# Side-chain changes in a minibinder against a GyrI-like protein

The starting design is a 63-residue helical minibinder that lays its fourth helix across the strands of a GyrI-like domain-containing protein from Polaribacter, with target helices and loops around it.

Target sequence: MKTNTVVKQVETLALAAISYKGKMDAIGAVYDRLVQWAAPKGLINEDTKMVTIYHDSPKTTDSSSLRISACIVLNKPISVEGEITQKTLESTKCLVSSLEITPMQFQQAWEASFAWMLKNGYQKSTIAPFEIYYNNAQEHPENKFIVDLCIPIL

Starting binder: NKAKEKIRKILKDESLSFEEKLKKIKEIVKNNPDITKEDAMMLILEHYGYSPAFQSFLSYLLF

Structure prediction before any mutation:
């Protein structure tokens, strides 16, 4: 697995989000509802960025009581309604690992990112970690995610 | 193979919770040298899809 880990200021992201607490097997449906809301508004294209905010660690969380925000990055002002909310990820210093990985490689990638953080003397902040996706993995020839793993640091 | 078919049947079993499915699948992988963790994950993703976030949780829980 090839990793490019850097410390950089991640710029403010304007987001439309569904915040979800529940079982992990329903996550797909949450993202489906987000996309169903977004598509008629012209938000789904080749440049679309999706974001997952992990309010609980996947490593330590009960699979039946997960807290995430499923998000799409907004490039223009858009009204939200129903379960869709506006959310802002304020600019923050992050350890960013930029990767092209299979689903099976996500655990290893996160573990490597946290290990790099500790080895280099950085400390995680109280801001929730997040993933930024740059592609639809189902359209990738090898079903890979093109993704940034972001750890906000002090 | 027979281990993979057992996993597919477990995934299709609507009487089992997701947690019960994972527990049974983990036992099959543990007890069958001809099936890998990768094989099991691919079958689960085939059934549930490649949604964002799901693969991160699954990668921690299955392995």
């Amino acid at each position: 697995m090839k990793t490019n880990t850097v410390v950089k200021q991640v710029e403010t992201l304007a987001l439309a989000a569904i915040s979800y607490k529940g079982k992990m097997d329903a996550i797909g449906a949450v993202y489906d509802r987000l996309v169903q809301w977004a598509a008629p508004k012209g938000l789904i294209n080749e440049d679309t960025k999706m974001v997952t905010i992990y309010h609980d660690s996947p490593k330590t969380t009960d699979s039946s009581s997960l807290r995430i925000s499923a998000c799409i990055v907004l490039n223009k002002p858009i009204s939200v309604e129903g379960e869709i909310t506006q959310k802002t990820l304020e600019s923050t210093k992050c350890l960013v690992s930029s990767l092209e990985i299979t689903p099976m490689q996500f655990q290893q990638a996160w573990e490597a990112s946290f290990a790099w953080m500790l080895k280099n003397g950085y400390q995680k902040s109280t801001i929730a970690p997040f993933e930024i996706y740059y592609n639809n993995a189902q359209e990738h020839p090898e079903n890979k995610f093109i993704v940034d793993l972001c750890i906000p640091i002090l | 193979n027979k281990a993979k078919e057992k996993i597919r049947k477990i995934l299709k079993d609507e009487s089992l919770s997701f947690e019960e499915k994972l527990k049974k699948i983990k036992e099959i992988v543990k007890n069958n040298p001809d099936i890998t963790k990768e094989d099991a994950m691919m079958l689960i993703l085939e059934h549930y899809g490649y949604s964002p976030a799901f693969q991160s949780f699954l990668s921690y829980l299955l392995f």

On one side, binder Phe18, Phe54, Phe57, Leu58 and Leu61 gather around target Met24. On the other, the binder's third helix meets target Pro103 and Met104. All structures here are computed, and the effects on binding are estimates drawn from them, with no experimental test.

## Tyr50Gly

Binder Tyr50, in the loop before the fourth helix, rests against target Pro103, Gln138 and Asn143. Replacing it with glycine is expected to reduce affinity, so the starting design remains the current lead. The mutant cannot be placed reliably on the target, perhaps because glycine both removes the ring and loosens the loop.

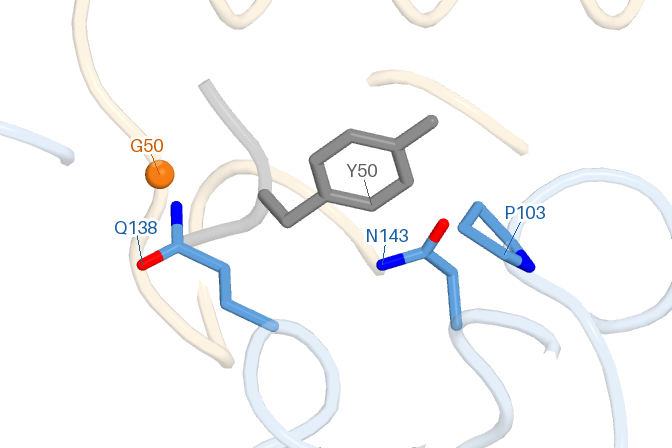
Tyr50Gly beside target Pro103, Gln138 and Asn143, with the old side chain gray, the new one orange and target residues blue. Each close-up shows one of several predicted models, with close polar atoms joined by dashes; the description keeps to bonds found in a majority of the models.

## Tyr60Asn

Near the end of the fourth helix, binder Tyr60 touches target Pro58, Lys59, Gln107 and Trp110 and hydrogen-bonds to Glu111. The asparagine mutant is expected to be a far weaker binder. No dependable pose emerges; a short amide probably cannot span this broad site.

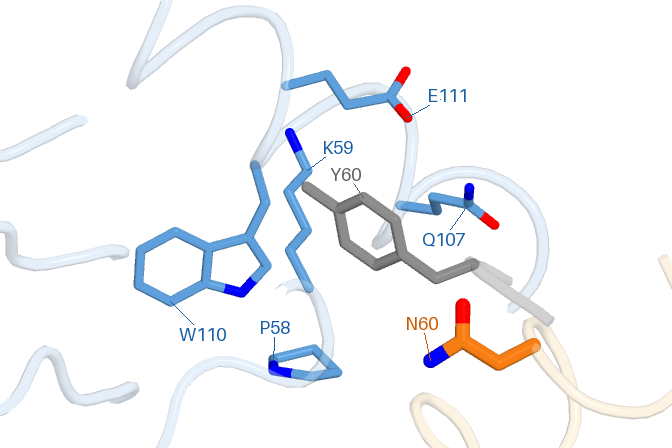
Tyr60Asn among target Pro58, Lys59, Gln107, Trp110 and Glu111.

## Ala53Met

Binder Ala53, early in the fourth helix, sits on target Thr52 and Tyr54, its backbone hydrogen-bonded to target Tyr133. With methionine, the design is much less likely to bind, by the model. Its placement is uncertain, and the likely trouble is too little room between helix and strands.

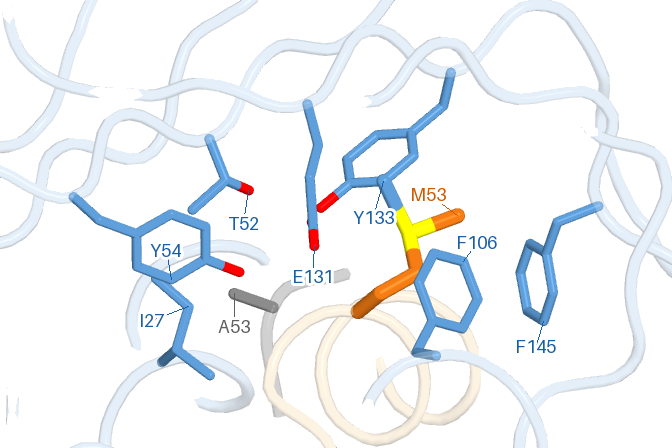
Ala53Met with nearby target residues, including Thr52, Tyr54 and Tyr133.

## Ser59Tyr

From the fourth helix, binder Ser59 contacts target Gln107 and hydrogen-bonds to its backbone. Tyrosine is predicted to diminish binding sharply. The model finds no convincing complex, plausibly because a bulky ring cannot make serine's close approach to the main chain.

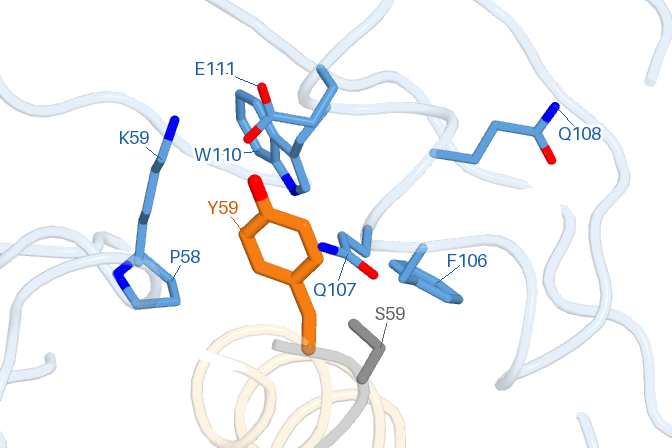
Ser59Tyr laid onto the earlier design's pose, near target Phe106, Gln107 and Trp110.

## Tyr60Trp

Binder Tyr60, lying between the target's Pro58–Lys59 loop and the helix bearing Gln107, Trp110 and Glu111, now becomes tryptophan. The change is expected to enhance affinity, and this mutant becomes the current lead.

The indole keeps all five neighbors without the hydrogen bond to Glu111. Taken with the asparagine result, this suggests that aromatic surface matters more here than that bond. Contacts also shift elsewhere: binder Ser51 and Ala53 gain target Tyr31, and binder Pro52 gains target Phe145. Meanwhile binder Tyr50 leaves target Pro103 and Asn143, and Ala53 loses its backbone bond to target Tyr133.

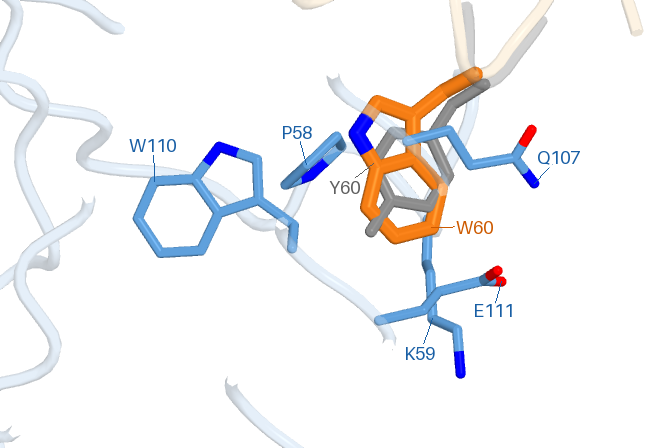
Tyr60Trp among target Pro58, Lys59, Gln107, Trp110 and Glu111.

## Tyr50Gln

In the current lead, the binder's loop residue Tyr50 touches only target Gln138. Glutamine is expected to reduce affinity greatly. There is no trustworthy pose to inspect, but a flexible polar side chain apparently cannot stand in for the phenol.

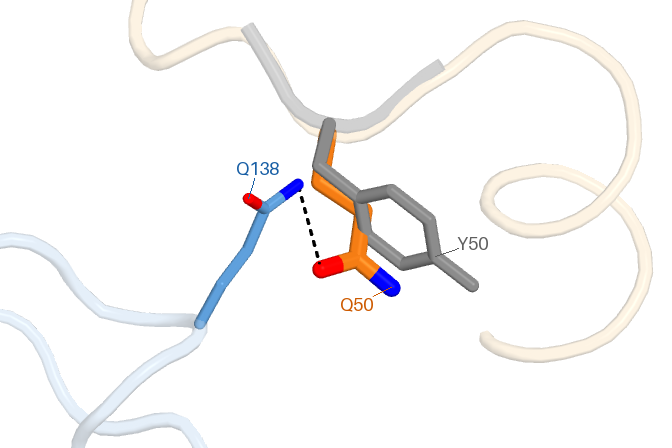
Tyr50Gln next to target Gln138.

## Gln55Phe

Binder Gln55, on the fourth helix, lies against target Pro103 and Phe145. The phenylalanine mutant is expected to be a much weaker binder. It settles into no clear position; although both neighbors are nonpolar, a rigid ring may not fit between them.

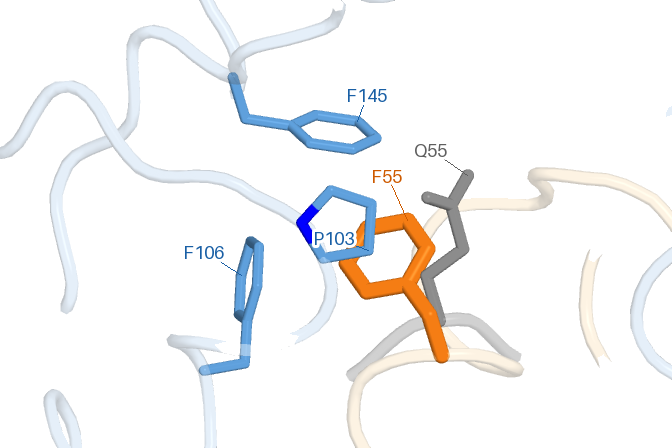
Gln55Phe with target Pro103, Phe106 and Phe145.

## Tyr48Ser

Binder Tyr48 reaches from the third helix to target Asp25. Serine makes the design far less likely to bind, by the model. The complex is poorly defined. Serine is probably too short to keep the contact, and the ring may also support the binder's own fold.

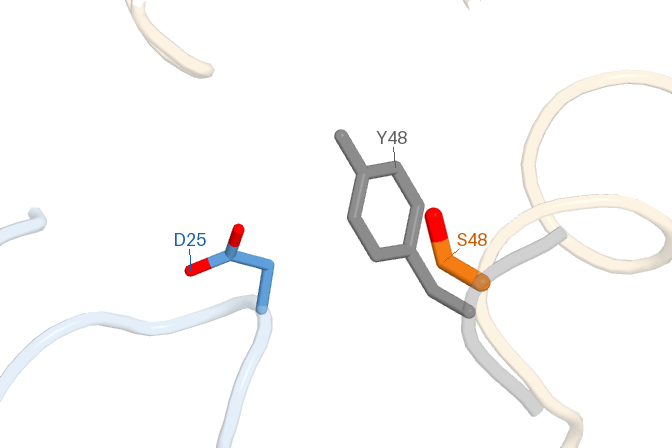
Tyr48Ser beside target Asp25.

## Tyr50Phe

This change removes only the hydroxyl from binder Tyr50, the loop residue against target Gln138. It is predicted to diminish binding substantially. The ring still meets Gln138, while binder Ala53 loses target Tyr54, a small difference for so large an effect. With glycine and glutamine also disfavored, the position seems to need both ring and hydroxyl.

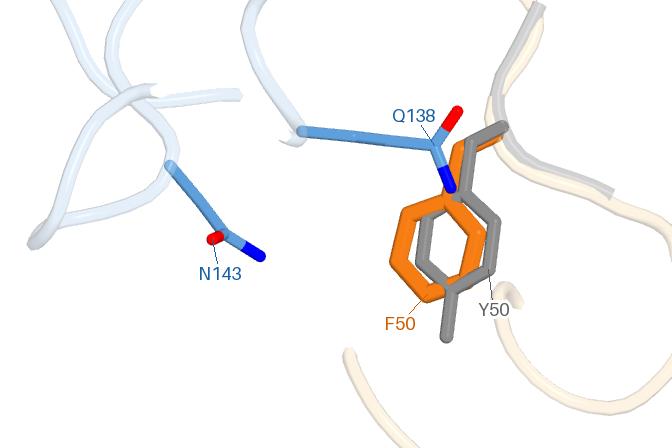
Tyr50Phe near target Gln138 and Asn143.

## Glu19Leu

On the second helix, binder Glu19 hydrogen-bonds to Ser63 in a target loop. Leucine is expected to reduce affinity markedly. The mutant has no reliable placement, possibly because a hydrocarbon side chain cannot maintain this polar link.

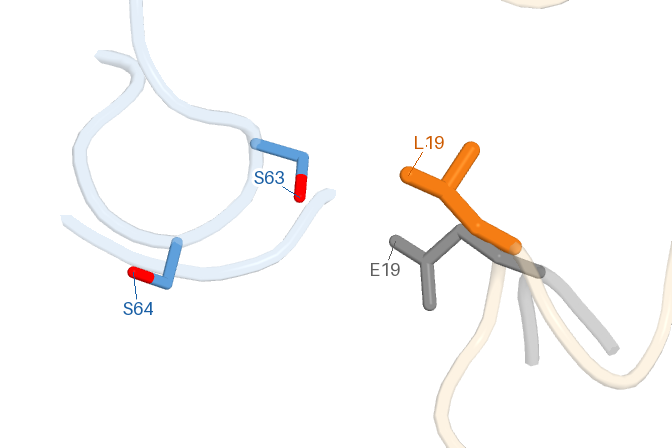
Glu19Leu beside target Ser63 and Ser64.

## Ser56Leu

Binder Ser56, midway along the fourth helix, touches target Phe106 and hydrogen-bonds to Glu131. By the model, the leucine mutant is much less likely to bind. Its pose is unresolved, but leucine would presumably crowd the site and deprive the carboxylate of a partner.

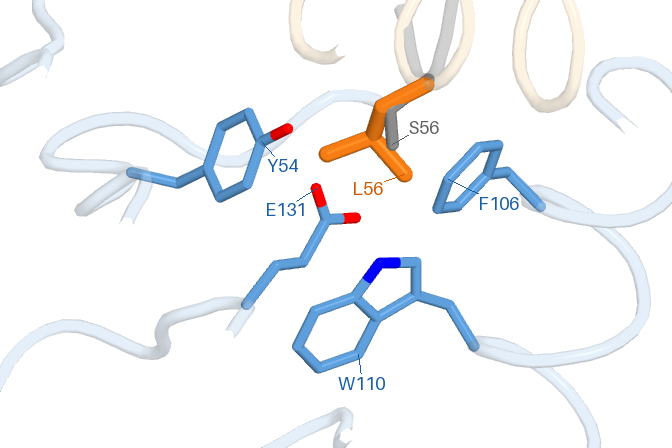
Ser56Leu laid onto the earlier design's pose, among target Tyr54, Phe106, Trp110 and Glu131.

## Leu61Thr

Binder Leu61 closes the fourth helix and leans on target Met24. Threonine is expected to leave affinity about the same, and the current lead keeps leucine. The new side chain only grazes Met24, and binder Ala53 loses target Tyr54. Other binder residues around Met24 may make this contact dispensable.

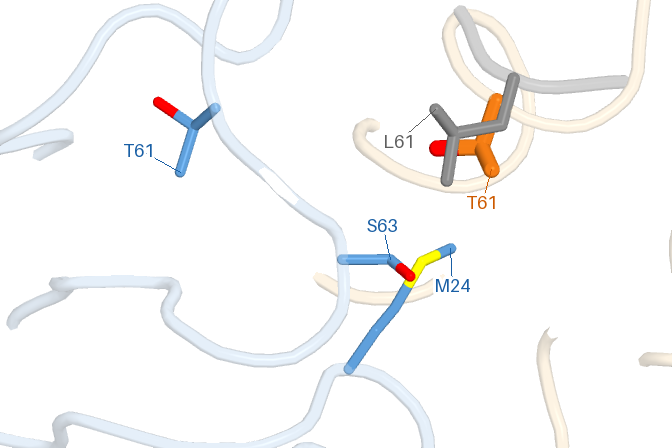
Leu61Thr with target Met24, Thr61 and Ser63.

## Met41Phe

Binder Met41, on the third helix, covers target Pro103 and Met104. Phenylalanine is predicted to boost binding, and it joins Trp60 in the current lead. Its partners are unchanged, so contacts alone do not explain the gain. A flat, less flexible ring may sit more snugly on this nonpolar patch.

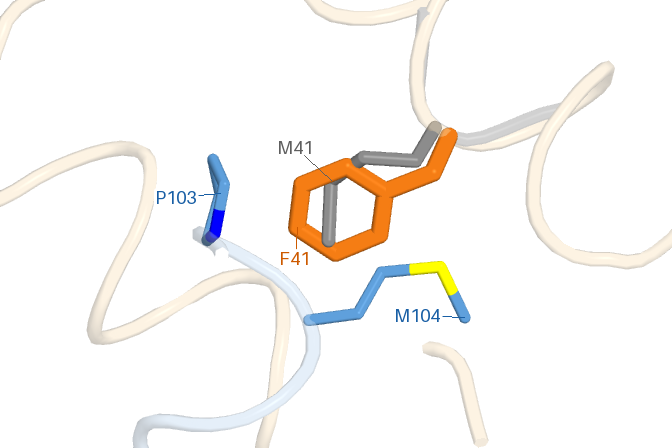
Met41Phe against target Pro103 and Met104.

## Phe57Leu

Binder Phe57 projects from the fourth helix into a hydrophobic pocket of target Met24, Ile27, Tyr54, Pro58, Leu66 and Ile68. The leucine mutant is expected to be a stronger binder and becomes the current lead. Leucine gives up Ile27 and Ile68 but keeps the rest, while binder Ala53 gains contact with target Thr52. The smaller side chain may let the helix seat better on the strands.

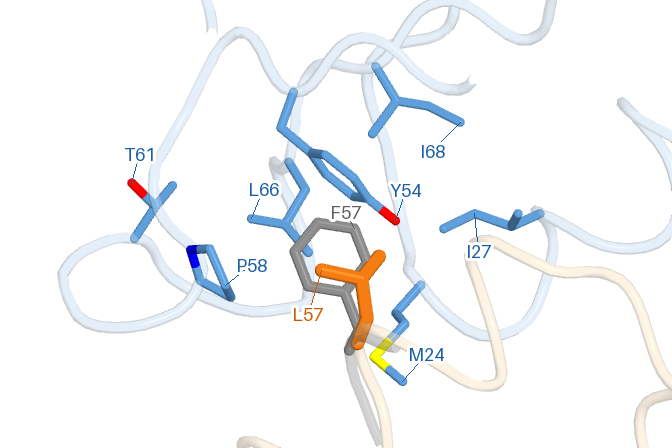
Phe57Leu among target Met24, Ile27, Tyr54, Pro58, Leu66 and Ile68.

## Pro52Lys

Binder Pro52 begins the fourth helix, nestled among target Tyr31, Tyr133 and Phe145. Lysine is predicted to diminish binding severely. No credible pose results. A long, charged side chain probably suits this aromatic niche poorly, and proline may also help define the start of the helix.

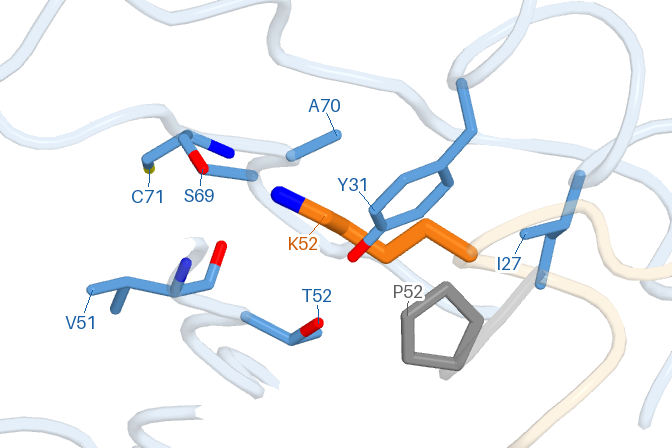
Pro52Lys laid onto the earlier design's pose, near target Ile27, Tyr31 and Thr52.

## Gln55Ser

Here binder Gln55, still against target Pro103 and Phe145, is shortened to serine. This is expected to reduce affinity, so glutamine stays. Serine keeps both partners and adds target Phe106, while binder Lys37, Leu45 and Ser59 gain target Met104, Pro103 and Gln107, respectively. These added contacts do not explain the loss, though the phenylalanine and serine results together suggest a preference for glutamine's intermediate size.

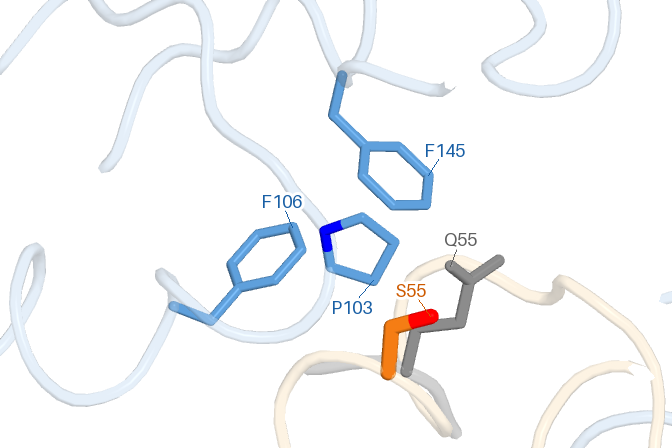
Gln55Ser with target Pro103, Phe106 and Phe145.

## Met41Phe/Phe57Leu/Tyr60Trp

The best design of the series carries Met41Phe/Phe57Leu/Tyr60Trp. Its interface is modeled with confidence, and it is expected to be a far stronger binder than the starting design.

Final binder: NKAKEKIRKILKDESLSFEEKLKKIKEIVKNNPDITKEDAFMLILEHYGYSPAFQSLLSWLLF

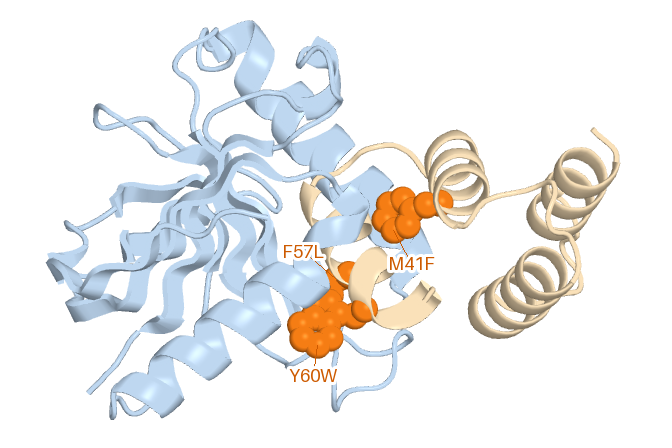
The whole final complex, with the target pale blue, the binder pale orange and the Met41Phe/Phe57Leu/Tyr60Trp side chains as orange spheres.

The predictions favor a closely seated fourth helix, with hydrophobic side chains sized to each site. That means tryptophan at binder position 60, between target Pro58 and Trp110, and leucine rather than phenylalanine at 57, in the pocket beside target Met24. From the third helix, phenylalanine at 41 is preferred for covering target Pro103 and Met104.

Where the binder comes close to the target, the model favors compact residues: Pro52, Ala53, and the serines at 56 and 59 that hydrogen-bond to target Glu131 and the Gln107 backbone. It also favors keeping binder Gln55, Glu19, Tyr48 and Tyr50, despite their few contacts, whereas position 61 tolerates threonine. The changes to avoid, on these predictions, are adding bulk at the close-fitting positions, resizing Gln55, trimming the tyrosines, and replacing the hydrogen-bonding serines or Glu19 with large hydrophobic side chains.